# Mutating a minibinder against a probable acetyltransferase

The target is a probable acetyltransferase protein from Hyphomicrobiales.

Target sequence: MTMRQASPDDLQTVTMLTAAAYRPYTELFGSPPIPVTEDYTPRIERGEVWLRDIDGEIAGLTVVERHSDHLMLFSIAVSPAFQGTGHGLAMLEWLEGKAREWVLPEIRLYTNARMERNIALYRAFGFRKRVAGRTRIGQDGPSST

Starting binder: MIKYFYLFADQLPKQLLPPEDEAKAVEAVEAVLEEYSDEDERDERLIEAFEELGFEEVVKWLR

Predicted structure:
């Protein structure tokens, strides 16, 4: 098992890896996507951040919310040095295992349609598409991207 | 295992929905969500609403 929960000592790694992995989208959009601007301190404290640790090198991470009837994938990021070698798929396989362990029948995520490489990964893993309403201002809701 | 990815109606790329139609798309989604509580029925009603509005590229993408 190569997935481990992040600790507070991992905050810099989580922040920097996420920014690096999303850089092509930041450049495409002209502004950083929500995962790049997220404050990970409370998410690490809640145990939501998981690192793919390969012999001391962090190949990627996933940020997962446990809800009463679904598992929410807030973010999935593969370090640029490790991209294209199956780590994204491996983390989605791990995520499905967590959903089964927690007896949750559904995995859910929100994304920007322009994140084409991420969408290709989700589709290859069997995610189906839906349309949600508008991004709500001032309300607690699932994050986009 | 049921797996979904969601796009927000106010964040669709212009190739799927021109910016001038964004408000109508958001209104249609919100109306469907308010009127229907069943997720499968919501999906069907939303596609019908988008077809009536002429949002052909969004409908193709959803199917």
């Amino acid at each position: 098992m190569t997935m481990r929960q992040a600790s507070p000592d991992d905050l810099q790694t989580v922040t920097m890896l996420t920014a690096a992995a999303y850089r092509p989208y930041t450049e495409l959009f002209g502004s950083p996507p929500i995962p790049v601007t997220e404050d990970y301190t409370p998410r690490i404290e809640r145990g939501e951040v998981w690192l793919r640790d390969i012999d001391g090198e962090i190949a990627g991470l996933t940020v997962v919310e446990r809800h009463s009837d679904h598992l929410m994938l807030f973010s999935i990021a593969v370090s640029p040095a490790f991209q294209g070698t199956g780590h994204g798929l491996a983390m989605l396989e791990w995520l499905e295992g967590k959903a089964r362990e927690w007896v949750l029948p559904e995995i859910r995520l929100y994304t920007n349609a322009r994140m084409e490489r991420n969408i290709a990964l989700y589709r290859a893993f069997g995610f189906r598409k839906r349309v949600a309403g508008r991004t709500r201002i001032g309300q607690d809701g699932p994050s986009s991207t | 295992m049921i797996k979904y990815f969601y796009l927000f109606a106010d964040q669709l790329p212009k190739q799927l929905l021109p910016p001038e139609d964004e408000a109508k798309a958001v209104e249609a989604v919100e109306a469907v969500l308010e009127e229907y509580s069943d997720e499968d029925e919501r999906d069907e009603r939303l596609i019908e609403a988008f077809e009536e509005l002429g949002f052909e590229e969004v409908v193709k993408w959803l199917r």

Every structure here is predicted, and every binding outcome is computed from those structures rather than measured.

## Step 1: L7Y

Q: What does tyrosine do in place of the binder's strand residue L7?

A: Predicted affinity falls, so the starting design remains the incumbent. L7 rests against target T111 and A113. The variant cannot be placed reliably, but the ring may be too bulky here.

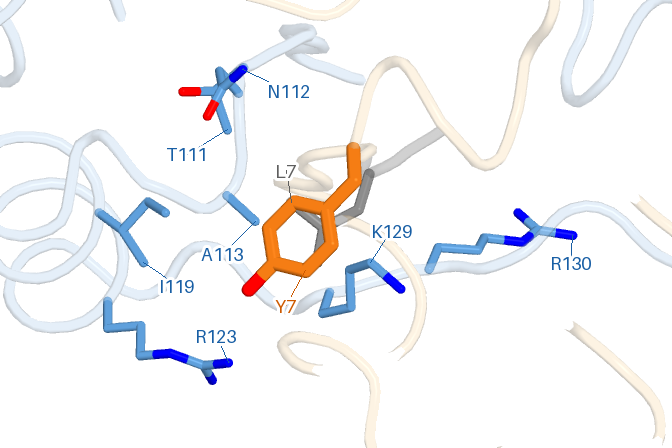
L7Y near target T111 and A113, with the old side chain gray, the new one orange and target residues blue. These views use one predicted model apiece and draw its polar contacts as dashes; the discussion ignores those that don't recur across predictions.

## Step 2: Y6E

Q: How does the neighboring mutation Y6E fare?

A: Predicted affinity falls sharply, and Y6 stays. The tyrosine lies against target R108, Y110 and A132 and hydrogen-bonds to R130. No dependable pose emerges for glutamate, which presumably cannot cover that surface.

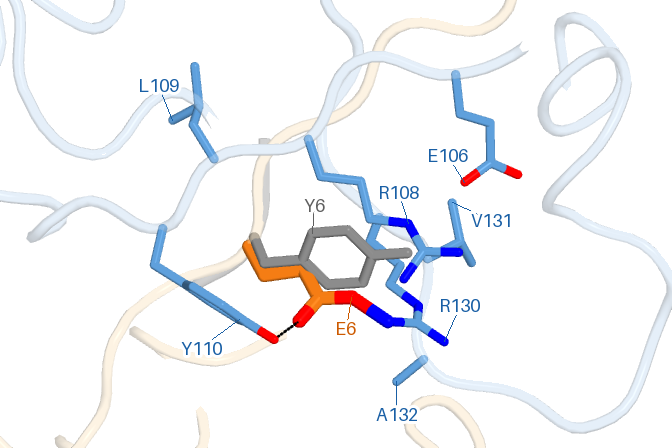
Y6E beside target R108, Y110 and R130.

## Step 3: I2K

Q: What happens when I2K puts a charge at the strand's beginning?

A: Predicted affinity rises, making this the incumbent. Both residues touch target E106 and form backbone hydrogen bonds with P105 and I107. Lysine may complement the acidic E106, although no salt bridge is modelled.

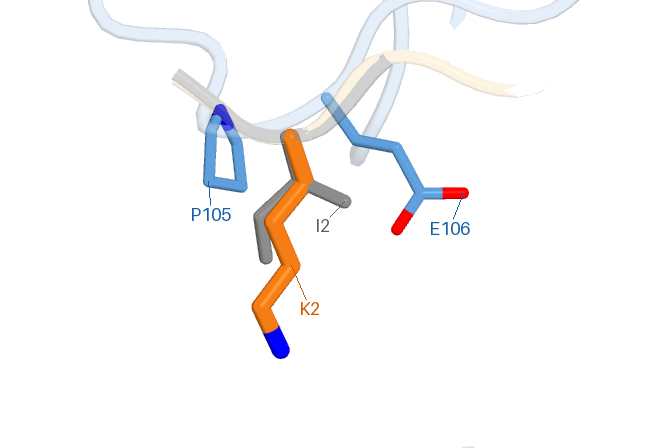
I2K with target P105 and E106.

## Step 4: Q11Y

Q: Does tyrosine suit position 11, in the loop after the binder's strand?

A: Q11Y brings a large fall in predicted affinity and is dropped. Q11 hydrogen-bonds to target T135. Losing that bond could contribute, but the variant's pose is too uncertain to tell.

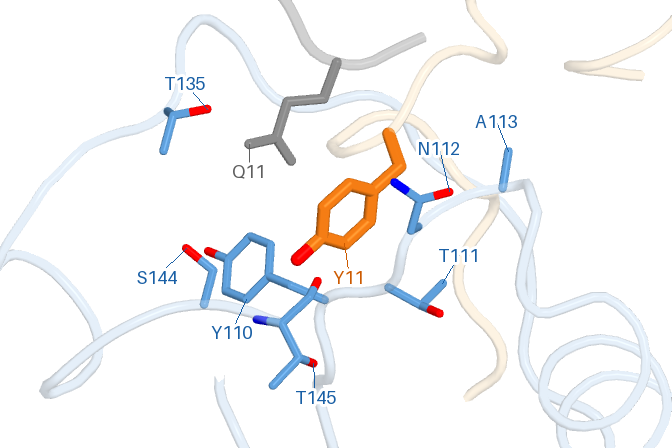
Q11Y laid onto the incumbent's pose, near target Y110, N112 and T135.

## Step 5: F5L

Q: What comes of a smaller hydrophobic residue mid-strand, with F5L?

A: Predicted affinity rises, and L5 joins the incumbent. Leucine keeps phenylalanine's contacts with target L109, Y122, R123, F127 and K129, but no longer leans on I119 or R128. It may fit this largely hydrophobic pocket more comfortably. Other contacts shift too, including a new salt bridge from binder D40 to target R130.

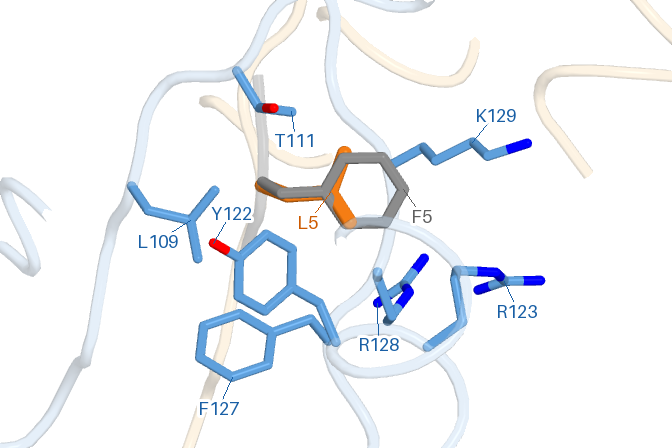
F5L among target L109, Y122 and F127.

## Step 6: L5M

Q: And if L5M puts a longer, flexible side chain there?

A: Predicted affinity holds about level, so L5 remains. Methionine also reaches target T111 and I119, but touching more of the pocket brings no evident benefit.

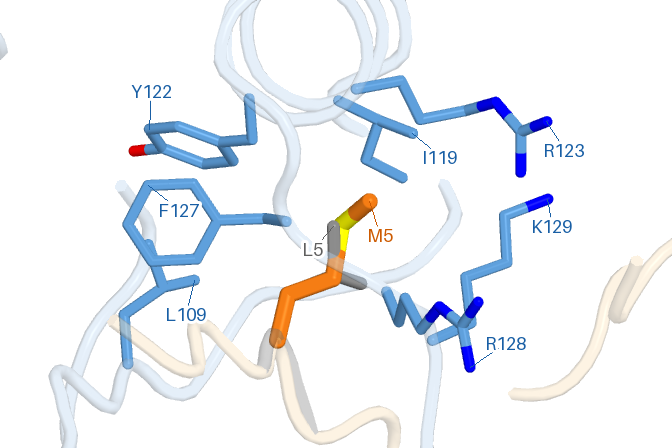
L5M among target L109, I119 and Y122.

## Step 7: F8S

Q: How does the binder respond to F8S at the strand's end?

A: Its predicted affinity falls steeply, and F8 is retained. The ring sits against target Y110 and T135, whereas serine only grazes the loop from A132 to T135. Lost aromatic packing is the likely cost.

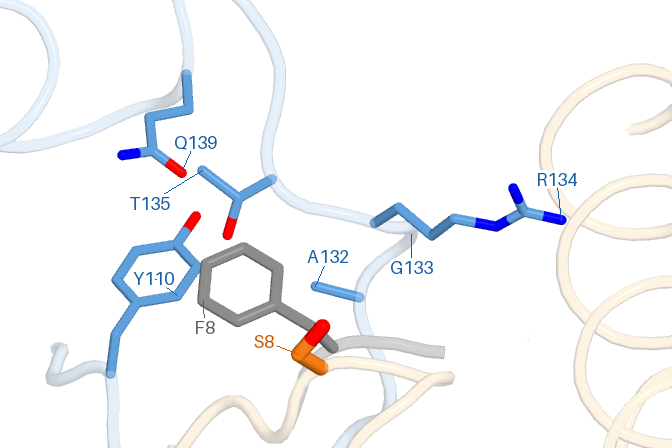
F8S near target Y110, A132 and T135.

## Step 8: Y4I

Q: What does Y4I, another strand mutation, change?

A: Predicted affinity is essentially unchanged, and the incumbent keeps Y4. Isoleucine loses contact with target E106 but preserves backbone bonds to I107 and L109 and packing against R128 and R130. The ring seems dispensable.

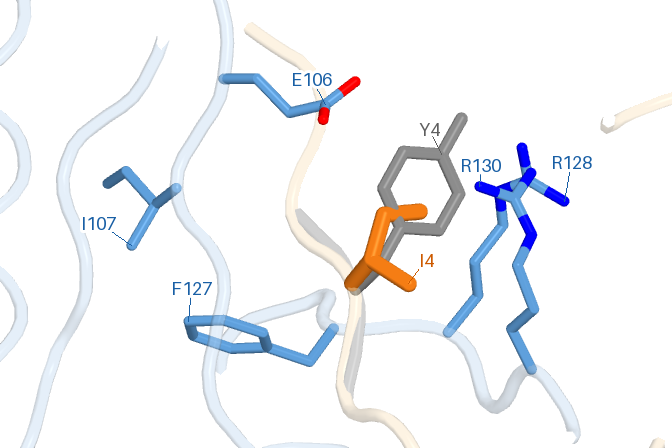
Y4I beside target E106, R128 and R130.

## Step 9: E39P

Q: What about E39P, in the binder's second helix?

A: Predicted affinity rises, and the proline is carried forward. Either residue merely brushes target R130, so the contacts do not explain the gain.

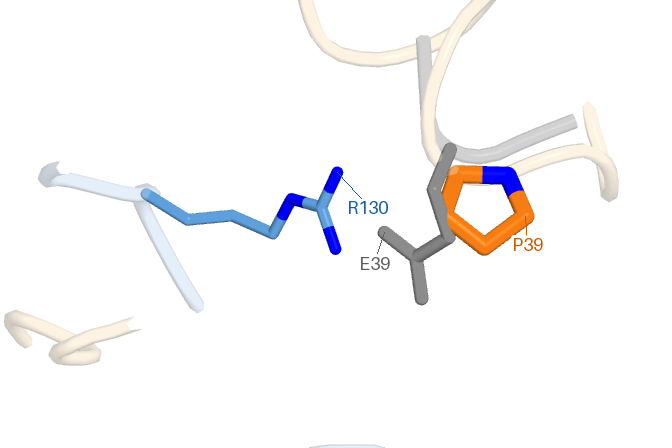
E39P near target R130.

## Step 10: L7I

Q: Does moving a side-chain branch matter, as in the strand mutation L7I?

A: Yes: predicted affinity rises, giving a new incumbent. Isoleucine still meets target T111 and A113 and keeps the backbone bonds to R130 and A132, while losing contact with K129. Residues branched next to the backbone favor strands, which may explain the gain.

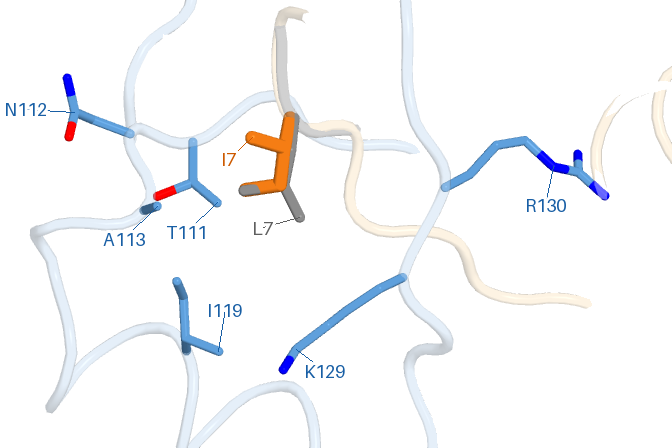
L7I with target T111, A113 and K129.

## Step 11: Y4E

Q: How does an acid fare on the strand, with Y4E?

A: Predicted affinity falls, so Y4 stays. Glutamate forms a salt bridge with target R130 but also sits near the negatively charged E106. Since isoleucine is tolerated, repulsion or reduced hydrophobic contact is a likelier cause than the missing ring itself.

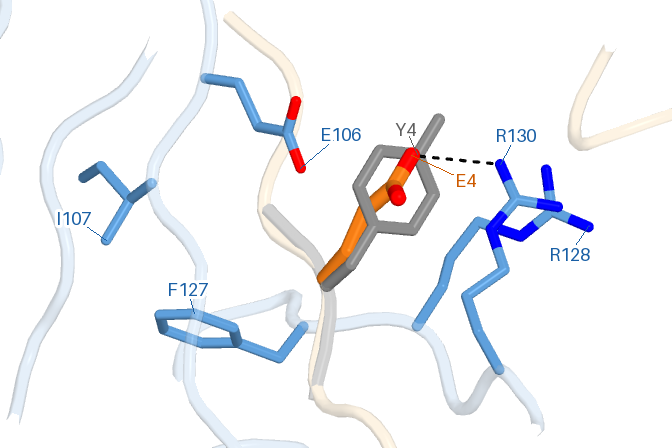
Y4E beside target E106 and R130.

## Step 12: L46I

Q: What follows from L46I, in the binder's second helix?

A: A rise in predicted affinity puts I46 into the incumbent. Both side chains lie against target V131. Isoleucine might fit it more snugly, but the contacts offer no clear explanation.

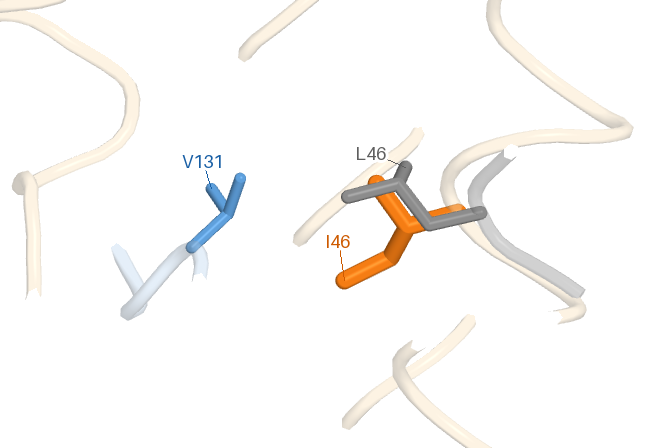
L46I next to target V131.

## Step 13: W61I

Q: What is the effect of W61I, in the binder's third helix?

A: Predicted affinity falls a long way, and W61 is kept. Isoleucine preserves a backbone hydrogen bond to target K129 but loses tryptophan's packing against A113 and K129. Binder I7 also parts from target T111. The broad ring appears to cover a patch that isoleucine cannot reach.

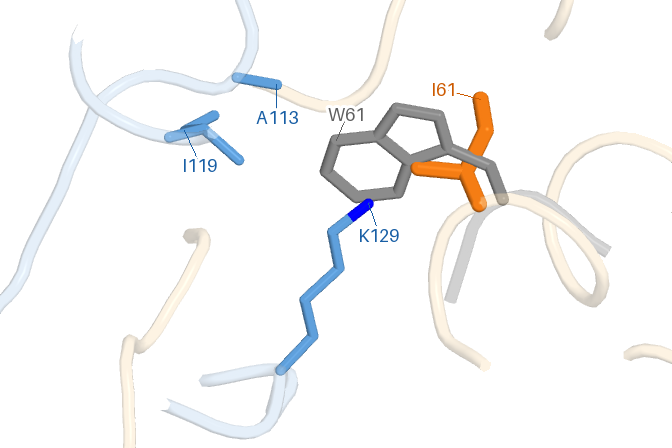
W61I near target A113, I119 and K129.

## Step 14: I7W

Q: How does tryptophan do on the strand, with I7W?

A: The fall in predicted affinity is large, leaving I7 in place. Isoleucine touches target T111 while its backbone pairs with R130 and A132. The variant has no trustworthy pose, but together with L7Y it suggests there is little room for a large ring.

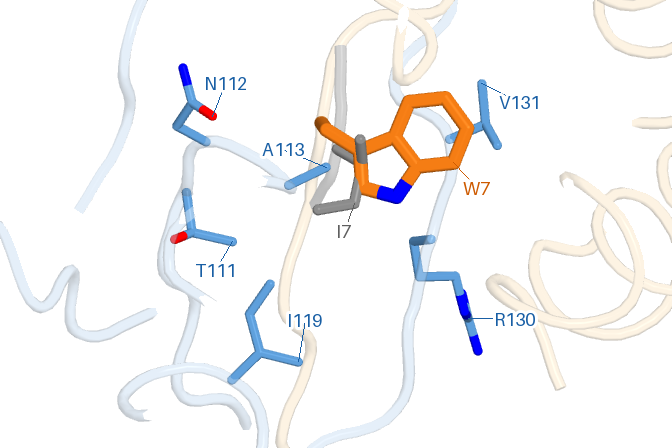
I7W near target T111, A113 and R130.

## Step 15: D10Q

Q: What if D10Q removes a charge from the loop after the strand?

A: Predicted affinity falls, and the incumbent retains D10. Glutamine still touches target R134 and bonds to the backbone of T135, but loses aspartate's other hydrogen bond and packing with T135. Binder A9 also loses its backbone bond to target G133, suggesting that aspartate seats this loop better.

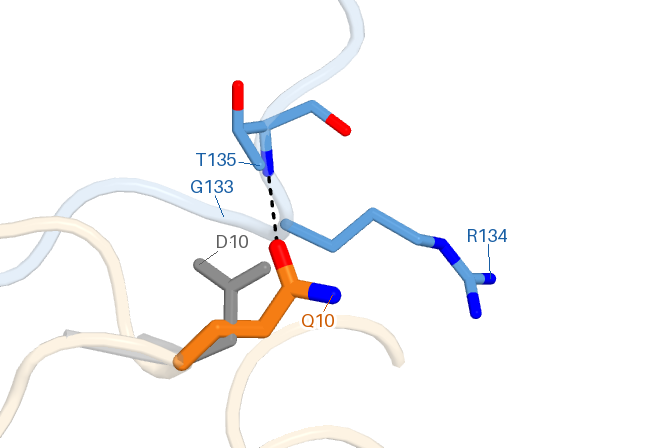
D10Q with target G133, R134 and T135.

## Step 16: L5I

Q: Does the target's pocket distinguish leucine from isoleucine, in L5I?

A: Predicted affinity stays about the same, so L5 remains. Isoleucine keeps leucine's contacts, including target L109, Y122 and F127, and adds packing against R128. The pocket seems to accept several medium-sized hydrophobic shapes.

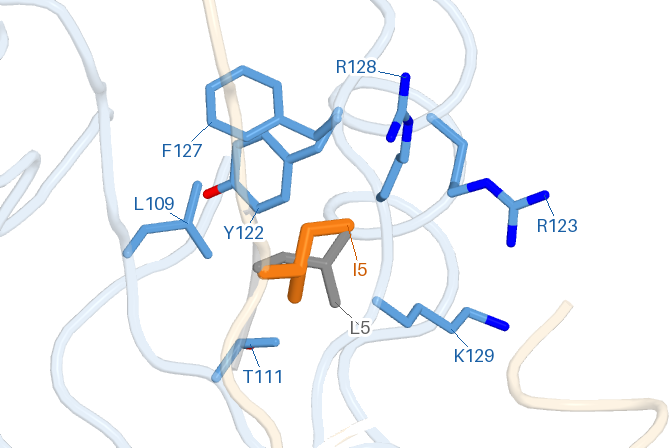
L5I among target L109, Y122, F127 and R128.

## The final design: I2K, F5L, L7I, E39P and L46I

The best design overall is the incumbent from step 12, whose predicted affinity is far above that of the start.

Final binder: MKKYLYIFADQLPKQLLPPEDEAKAVEAVEAVLEEYSDPDERDERIIEAFEELGFEEVVKWLR

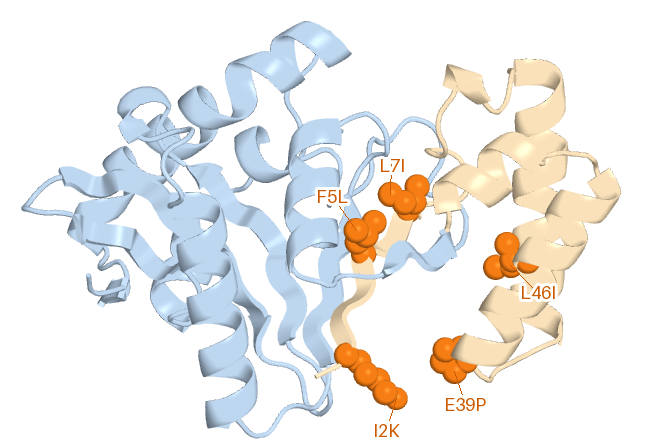
The final complex, with the target pale blue, the binder pale orange and the mutated side chains as orange spheres.

## What this target wants

The predictions favor a binder strand, positions 2 to 8, whose backbone pairs with target P105 to T111 on one side and R128 to A132 on the other. Along the binder strand, they prefer lysine to isoleucine at 2, accept tyrosine or isoleucine at 4, and favor leucine, methionine or isoleucine at 5. Isoleucine does best at 7, flanked by the aromatic Y6 and F8.

Beyond the strand, they favor keeping binder D10 and Q11 beside target T135, and binder W61 over target A113 and K129. Binder P39 and I46 also help, for less clear reasons.

The predictions argue against large rings at binder position 7, tyrosine at 11, glutamine at 10, glutamate at 4 or 6, and shrinking F8 to serine or W61 to isoleucine.